# Mutating an antibody Fv against Araneidae acetoacetyl-CoA synthetase

The target was acetoacetyl-CoA synthetase from Araneidae, possibly a single domain of it: MKDCVVVSQYNKEMDERVILFVKMLPGHTLTDEVKERIKKIIEHHLTHEHVPNITMETPDIPYNLNGKKLNGIVKKLINKKPLQNADTVINPSSLEFFRNVDLGEF

The starting Fv, numbered sequentially along each chain: VH: EVQLVQSGAEVKKPGESLKISCKGSGYKFKNKWIGWVRQMPGKGLEWMGIIDLNDGDTRYSPSFQGQVTISADKSISTAYLQWSSLKASDTAMYYCARVNSRSGISTFWGQGTLVTVSS VL: DIVMTQSPDSLAVSLGERATINCKSSQSLFYDDGYYQALAWYQQKPGQPPKLLIYWADDRKSGVPDRFSGSGSGTDFTLTISSLQAEDVAVYYCQQYYEEPFTFGQGTKVEIK

Predicted structure:
């Protein structure tokens, strides 16, 4: 695992689910075994409500000039909200995955 | 559909104990947080605290710490608010609300329980 | 504790006119790199429990009429009712959920002029 970002998604009833997006190192795949290991690490250090409901691979994660992960942008995109002021994103091609990802209905 | 049903109105004397309830239905209550909110007559809303019905993790507003007990019975999807010795100043409407575990947003509210404490 | 201050305390508006309610927090409510702000608006009609209208400062809950909108930045927030209807007579509360305790504003009563 090279990097990850965790964000919440909301439905019409205001239920909340947690999505962990994982960027893998070259030549590595997010297998079910890796997902389960990540879940156990999260459970060991945090409460069960912080365990992600969905863990999914992403090709890239958006960053700003300082190398900070832009959680808020990912959150806007997966919740289908207007994205204002994305000029700070140094890797704008990373956004397309999150605009189009299918996380299923809930 | 999500529903929060609170126990009925109470009329009490100072010094008496009281336990009021909030029963959730229409969703997986095990993964939900319940918050308690006080509204004194003619006044605004006051956040009292929250409880995770899954594991009983309970947190209080400093203003209410030690003044009330928040508890739950997850087998019947019910949260409780309890006083060991009521005061006249406890006279208020008490609401429960479903709270998103990560954000704290009060997404759905019970109908309220009116508690009247008088001599 | 974060103090939430609403203004005005009460507001009288003619049917079909715009109502504007302000909410100010004692500290910034910016969340997720400034793309989100941890503020909600609730409507409480007489004899009823509060009802969620707006979350994350400007996101309308499903089923809330389009005339309700939220805006604001950091510490200064606004709830706007673009064309007041008779059923909008209520007390409106802002609430921050940036940090516990999740405090409310004192409320703003909206009436028909």
């Amino acid at each position: 695992m090279k990097d990850c970002v965790v964000v919440s998604q909301y439905n019409k009833e205001m239920d909340e689910r947690v999505i962990l997006f994982v960027k893998m190192l070259p030549g590595h795949t997010l297998t079910d075994e890796v997902k389960e290991r990540i879940k156990k690490i999260i459970e060991h250090h945090l409460t069960h409500e912080h365990v992600p409901n969905i863990t999914m691979e992403t090709p890239d994660i958006p960053y700003n000039l300082n190398g900070k992960k832009l959680n808020g942008i990912v959150k806007k995109l997966i919740n289908k909200k207007p994205l204002q002021n994305a000029d700070t994103v140094i890797n704008p091609s990373s956004l397309e995955f999150f605009r189009n990802v299918d996380l299923g209905e809930f | 559909e999500v529903q929060l049903v609170q126990s009925g109105a109470e009329v009490k004397k100072p010094g008496e104990s009281l336990k009021i309830s909030c029963k959730g239905s229409g969703y997986k209550f095990k993964n939900k947080w319940i918050g308690w909110v006080r509204q004194m007559p003619g006044k605004g809303l006051e956040w009292m605290g929250i409880i995770d019905l899954n594991d009983g993790d309970t947190r209080y507003s400093p203003s209410f710490q030690g003044q009330v007990t928040i508890s739950a019975d997850k087998s019947i999807s019910t949260a409780y608010l309890q006083w060991s010795s009521l005061k006249a100043s406890d006279t208020a409407m008490y609401y429960c609300a479903r709270v998103n575990s990560r954000s704290g947003i009060s997404t759905f509210w019970g109908q309220g329980t009116l508690v009247t404490v008088s001599s | 504790d974060i103090v939430m201050t609403q203004s005005p305390d009460s507001l009288a508006v003619s049917l079909g006119e715009r109502a504007t309610i302000n909410c100010k927090s004692s500290q910034s409510l910016f969340y997720d790199d400034g793309y989100y702000q941890a503020l909600a608006w609730y409507q409480q009609k007489p004899g009823q429990p509060p009802k969620l209208l707006i979350y994350w400062a400007d996101d309308r809950k499903s089923g809330v009429p389009d005339r309700f909108s939220g805006s604001g930045s950091g510490t200064d927030f606004t709830l706007t009712i673009s064309s007041l209807q008779a059923e909008d007579v209520a007390v409106y509360y802002c609430q921050q959920y940036y940090e516990e305790p999740f405090t409310f504003g004192q409320g703003t009563k909206v009436e028909i002029k």

All structures and binding effects described here were computed, and none was measured.

## 1. Heavy-chain R102E

R102E, in CDR-H3, was predicted to be neutral. The arginine had hydrogen-bonded to target Ser8 and rested against Glu16 and Val18. Glutamate lost Ser8 and Val18 but kept the contact with Glu16, including a hydrogen bond from the loop's backbone. Tolerance of a charge reversal suggested that the backbone mattered more here than the side chain. The starting design remained the reference.

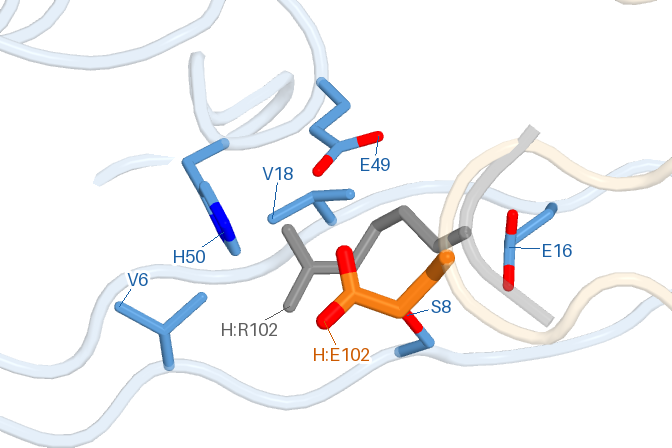
Heavy-chain R102E with target Ser8, Glu16 and Val18, the old side chain in gray, the new in orange and the target's residues in blue. In every panel, a dashed line is a polar contact in that particular model; the discussion ignores those that don't recur across predictions.

## 2. Heavy-chain K32Y

The prediction for K32Y, in CDR-H1, was also neutral. Lysine had made no lasting contact with the target, whereas tyrosine hydrogen-bonded to the backbone of target Met14 and Glu16. Heavy-chain Ile105 meanwhile let go of Met14. The new bonds brought no net gain, and Lys32 stayed.

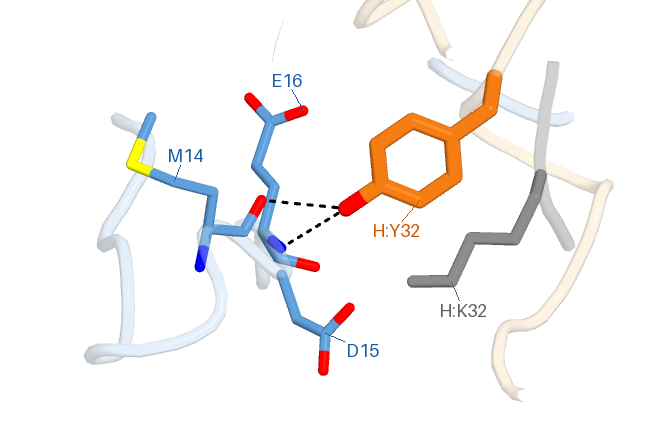
Heavy-chain K32Y near target Met14, Asp15 and Glu16.

## 3. Heavy-chain N100L

N100L, in CDR-H3, was predicted to be beneficial. Asparagine had hydrogen-bonded to the backbone of target Met14 and lain against Glu16. Leucine gave up that bond, kept Glu16 and reached target Tyr10. Light-chain Tyr55 also settled against Tyr10, while heavy-chain Ile105 lost Met14. Covering the aromatic ring with nonpolar side chains was probably worth more than the hydrogen bond. This mutant became the reference.

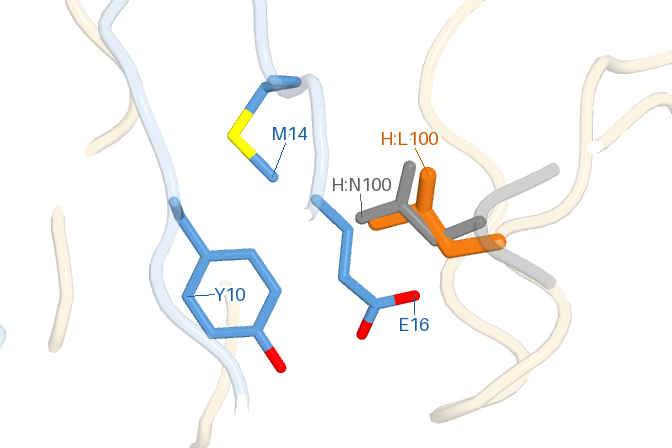
Heavy-chain N100L with target Tyr10, Met14 and Glu16.

## 4. Heavy-chain L100P

Proline at the same position, L100P, was predicted to be deleterious. Where leucine had leaned on target Tyr10 and Glu16, proline only grazed Met14 and Glu16. Heavy-chain Arg102 lost Val18 and Glu16, including its backbone hydrogen bond, and formed a salt bridge with target Glu49 instead. Proline is short and restricts the backbone, so it probably both missed Tyr10 and reshaped the loop. Leu100 was kept.

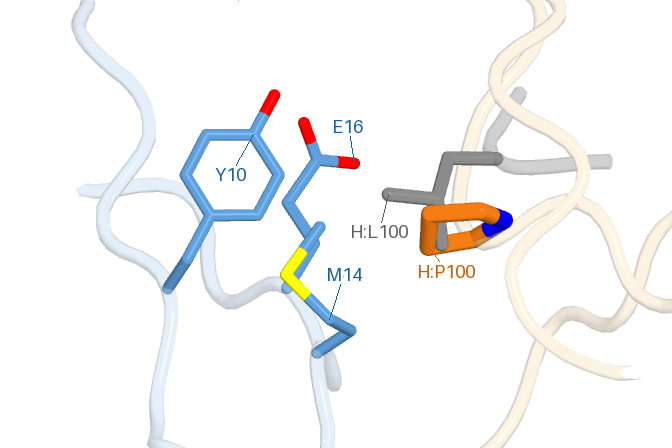
Heavy-chain L100P beside target Tyr10, Met14 and Glu16.

## 5. Heavy-chain W33Y

W33Y, in CDR-H1, came out neutral in the prediction. Tryptophan had only brushed target Glu49, while tyrosine lay against it and added a hydrogen bond. Elsewhere, heavy-chain Arg102 lost its backbone bond to target Glu16, and light-chain Tyr55 left Tyr10. Gains and losses may have cancelled, and the reference stood.

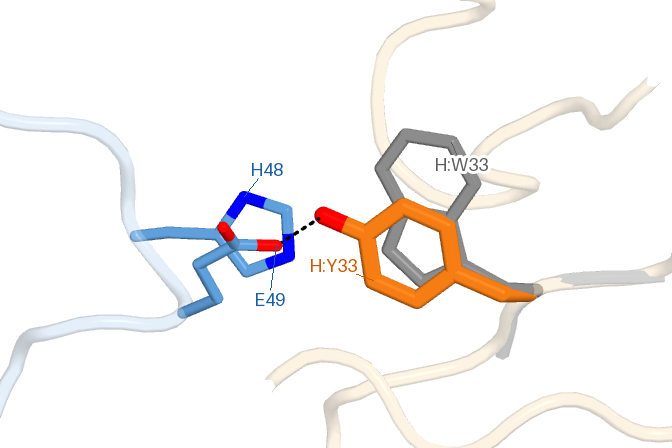
Heavy-chain W33Y with target His48 and Glu49.

## 6. Heavy-chain N31H

A neutral effect was predicted for N31H, also in CDR-H1. Asparagine had touched target Glu49, and histidine found no regular partner. Heavy-chain Lys28 also lost its salt bridge to target Glu13, and light-chain Trp56 its contact with Lys75. These contacts seemed to carry little weight, but with nothing gained, Asn31 stayed.

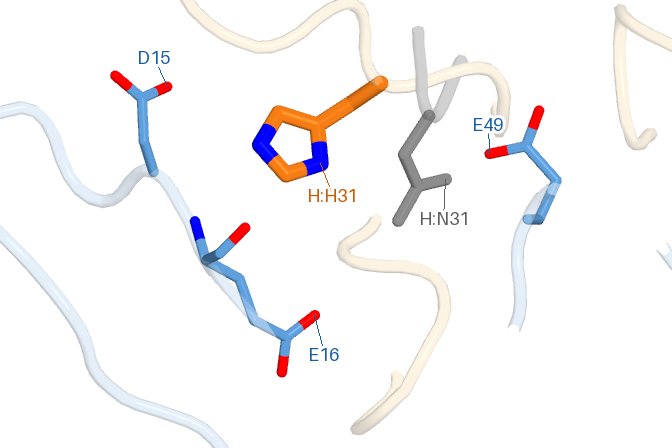
Heavy-chain N31H near target Asp15, Glu16 and Glu49.

## 7. Heavy-chain D52T

D52T, in CDR-H2, was predicted to be neutral. The aspartate had sat close to target Glu49, a pairing of like charges. Threonine removed it without forming a contact of its own, and light-chain Asp33 picked up target Lys68. The repulsion was probably mild, perhaps screened by solvent. The mutation was not carried forward.

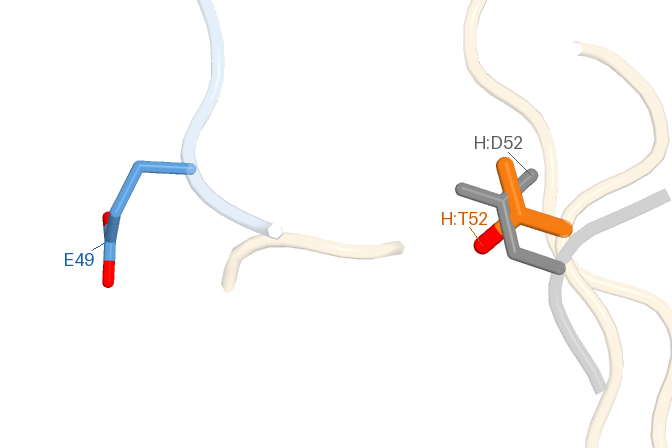
Heavy-chain D52T and target Glu49.

## 8. Heavy-chain G104K

For G104K, in CDR-H3, the predicted effect was beneficial. Neither glycine nor lysine made persistent contact with the target. The change appeared next door, where heavy-chain Ser103 gained backbone and side-chain hydrogen bonds to target Glu16, while Arg102 stopped pressing against that residue.

The benefit therefore seemed indirect. Replacing a flexible glycine may have favored a loop shape that presented Ser103 to the target's strand. Whether the positive charge also helped was not tested. The mutant, carrying N100L+G104K, became the reference.

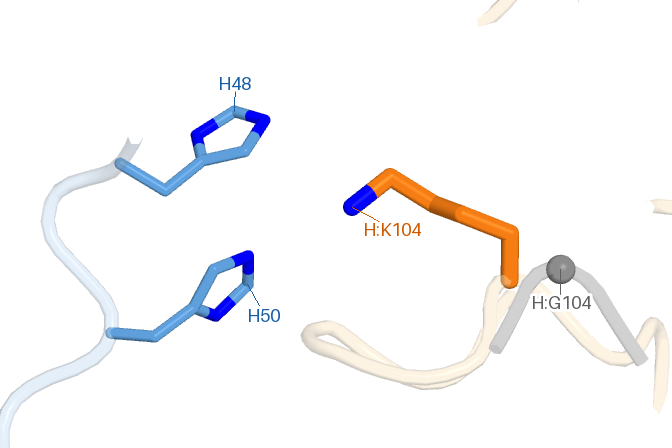
Heavy-chain G104K with target His48 and His50.

## 9. Heavy-chain W33Y

On the new reference, W33Y was again predicted to be neutral. Tyrosine replaced the tryptophan's glancing contacts with target His48 and Glu49 by a hydrogen bond to Glu49. Heavy-chain Ser103 gained target Tyr10, and heavy-chain Phe29 lost Asp15. Bonding to Glu49 had brought no net benefit in either background, so Trp33 remained.

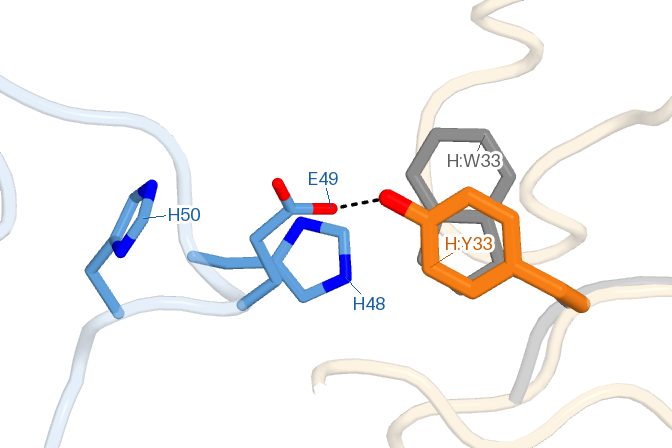
Heavy-chain W33Y beside target His48, Glu49 and His50.

## 10. Heavy-chain T107S

T107S, in CDR-H3, proved neutral by prediction. Serine touched target Met14 as threonine had, so the extra methyl group appeared dispensable. Heavy-chain Phe29 and Phe108 lost their contacts with target Asp15 and Glu13, respectively, at no evident cost. The reference kept Thr107.

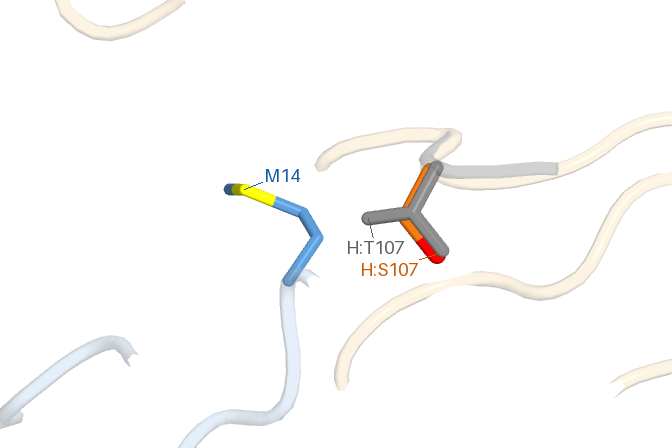
Heavy-chain T107S and target Met14.

## 11. Heavy-chain S103L

S103L, in CDR-H3, was predicted to be strongly deleterious. Leucine retained the backbone hydrogen bond to target Glu16 but could not replace the one from the serine hydroxyl. It lay against target Tyr10, and light-chain Trp56 lost both its hydrogen bond and its packing with that ring. Heavy-chain Arg102 regained contact with Glu16, while Phe29 in the same chain lost Asp15.

The bulkier side chain probably displaced Trp56 while depriving Glu16 of a polar partner, although this mutant could not separate the two effects. Reaching Tyr10 was evidently not enough in itself. Ser103 was retained.

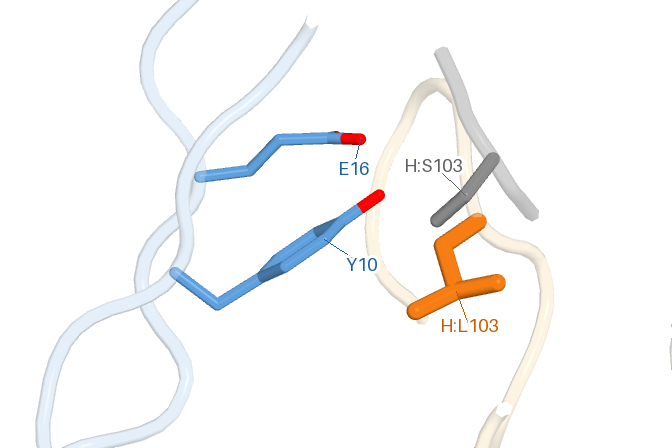
Heavy-chain S103L with target Tyr10 and Glu16.

## 12. Heavy-chain L100V

The prediction for L100V was deleterious. In this reference, leucine touched target Tyr10, Met14 and Glu16, whereas valine reached only Glu16. A new salt bridge from heavy-chain Lys32 to target Asp15 and a hydrogen bond from heavy-chain Ser103 to Tyr10 did not compensate. Valine is hydrophobic but shorter and branched near the backbone, which suggested that the position needed reach as well. The reference was unchanged.

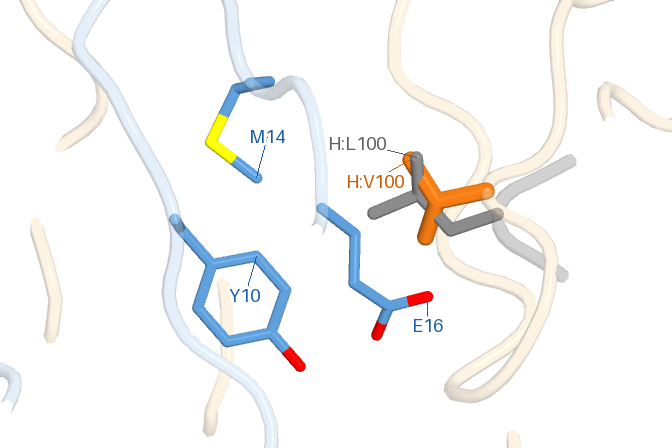
Heavy-chain L100V near target Tyr10, Met14 and Glu16.

## 13. Heavy-chain L100N

Restoring the original residue with L100N was predicted to be deleterious too. Asparagine recovered its hydrogen bond to the backbone of target Met14 and kept Glu16, but lacked leucine's packing against Tyr10 and Met14. Heavy-chain Lys32 gained a salt bridge to Asp15, while heavy-chain Phe29 lost Asp15 and Arg102 lost Val18.

Like proline and valine, asparagine missed Tyr10, the likeliest common reason that all fell short of leucine. Leu100 stayed, its advantage holding alongside Lys104.

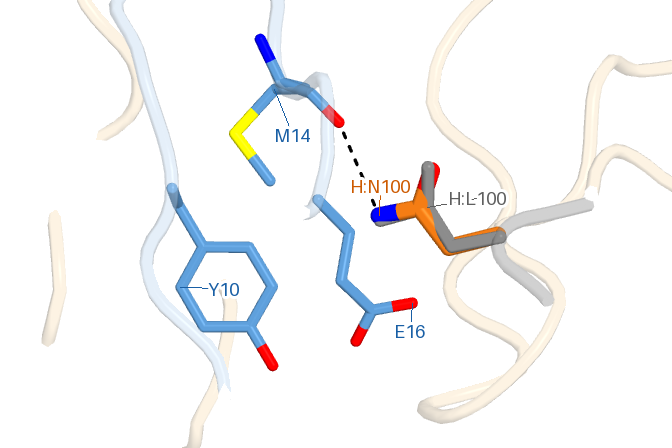
Heavy-chain L100N with target Tyr10, Met14 and Glu16.

## 14. Heavy-chain D57M

D57M, in CDR-H2, was predicted to be neutral. Neither residue engaged the target consistently, and no other contacts shifted. The methionine apparently had no surface to cover, and it was not adopted.

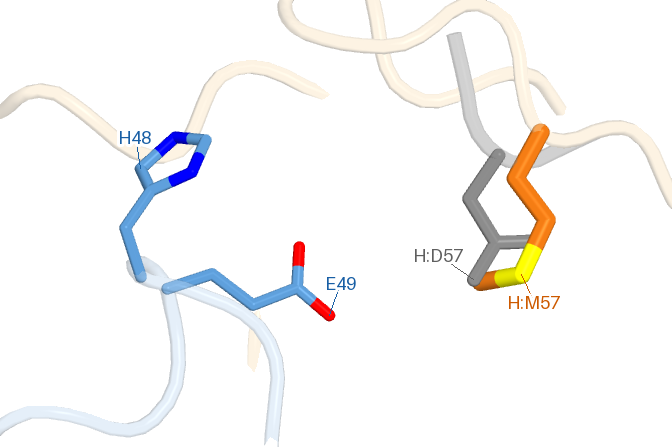
Heavy-chain D57M with target His48 and Glu49.

## 15. Heavy-chain F29H

The computed effect of F29H, in CDR-H1, was neutral. Phenylalanine had rested against target Asp15 and Phe106, and the smaller, more polar histidine kept only Asp15. The contact between the phenyl rings thus seemed to contribute little. The reference stood.

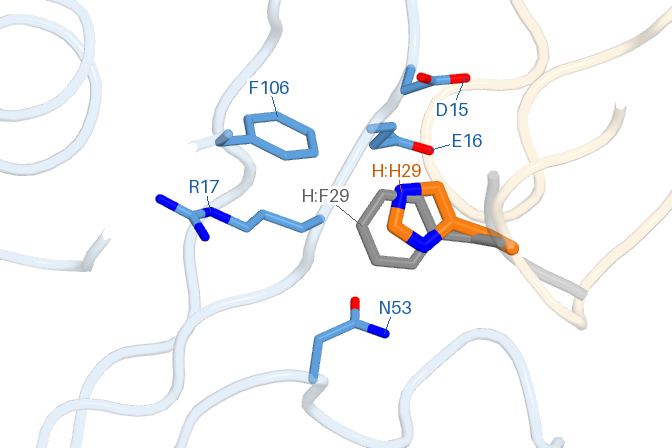
Heavy-chain F29H near target Asp15 and Phe106.

## 16. Heavy-chain F29R

F29R was likewise predicted to be neutral. Arginine held neither target Asp15 nor Phe106, and formed no stable salt bridge despite the nearby acid. Together with the histidine mutant, this suggested that position 29 lay at a permissive edge of the interface. Phe29 was kept.

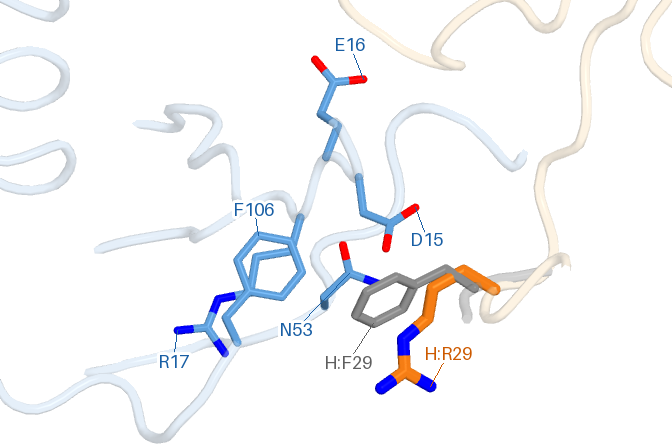
Heavy-chain F29R with target Asp15, Arg17 and Phe106.

## The final design

The best design carried heavy-chain N100L+G104K. It was predicted to be a large improvement over the start, with a confidently modelled interface.

Its sequence was: VH: EVQLVQSGAEVKKPGESLKISCKGSGYKFKNKWIGWVRQMPGKGLEWMGIIDLNDGDTRYSPSFQGQVTISADKSISTAYLQWSSLKASDTAMYYCARVLSRSKISTFWGQGTLVTVSS VL: DIVMTQSPDSLAVSLGERATINCKSSQSLFYDDGYYQALAWYQQKPGQPPKLLIYWADDRKSGVPDRFSGSGSGTDFTLTISSLQAEDVAVYYCQQYYEEPFTFGQGTKVEIK

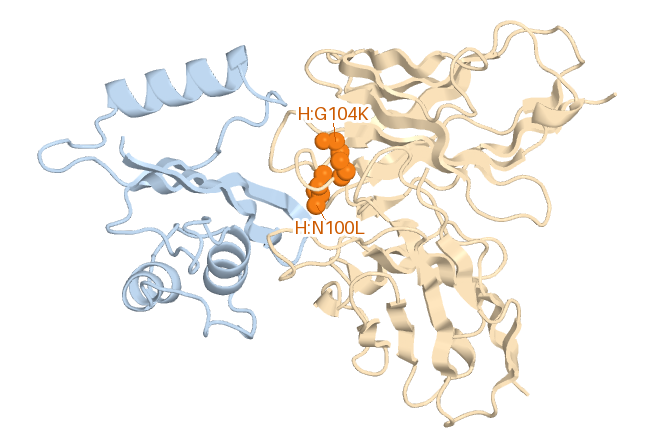
The final complex, with the target in pale blue, the binder in pale orange and the side chains that differ from the start as orange spheres.

## What this target wants from a binder

The predictions favored a CDR-H3 fitted closely to target Tyr10, Met14 and Glu16. Heavy-chain position 100 needed a nonpolar side chain long enough to span them, and leucine was the best of those tried. Position 103 favored a small hydrogen-bonding serine over leucine, and position 104 favored lysine over glycine, probably through loop shape. The backbone of heavy-chain residues 101 to 103 bonded to Glu16, and heavy-chain Arg98 paired with target Asp15.

The light chain was never mutated, so its preferences could only be inferred from the model. Light-chain Tyr55 and Trp56 lay against target Tyr10, and light-chain Tyr35 and Tyr36 covered the helix around Gly72 to Lys76. Light-chain Asp32, Asp33 and Asp59 formed salt bridges with target Lys75, Lys68 and Lys81, respectively, suggesting that this basic surface suited aromatic and acidic partners.

The mutations tried in CDR-H1 and CDR-H2, including those around target Glu49, brought no predicted gain. The predictions argued against proline, valine or asparagine at heavy-chain position 100, and most strongly against a bulky leucine at 103, where it cost a hydrogen bond to Glu16 and appeared to crowd light-chain Trp56 away from Tyr10.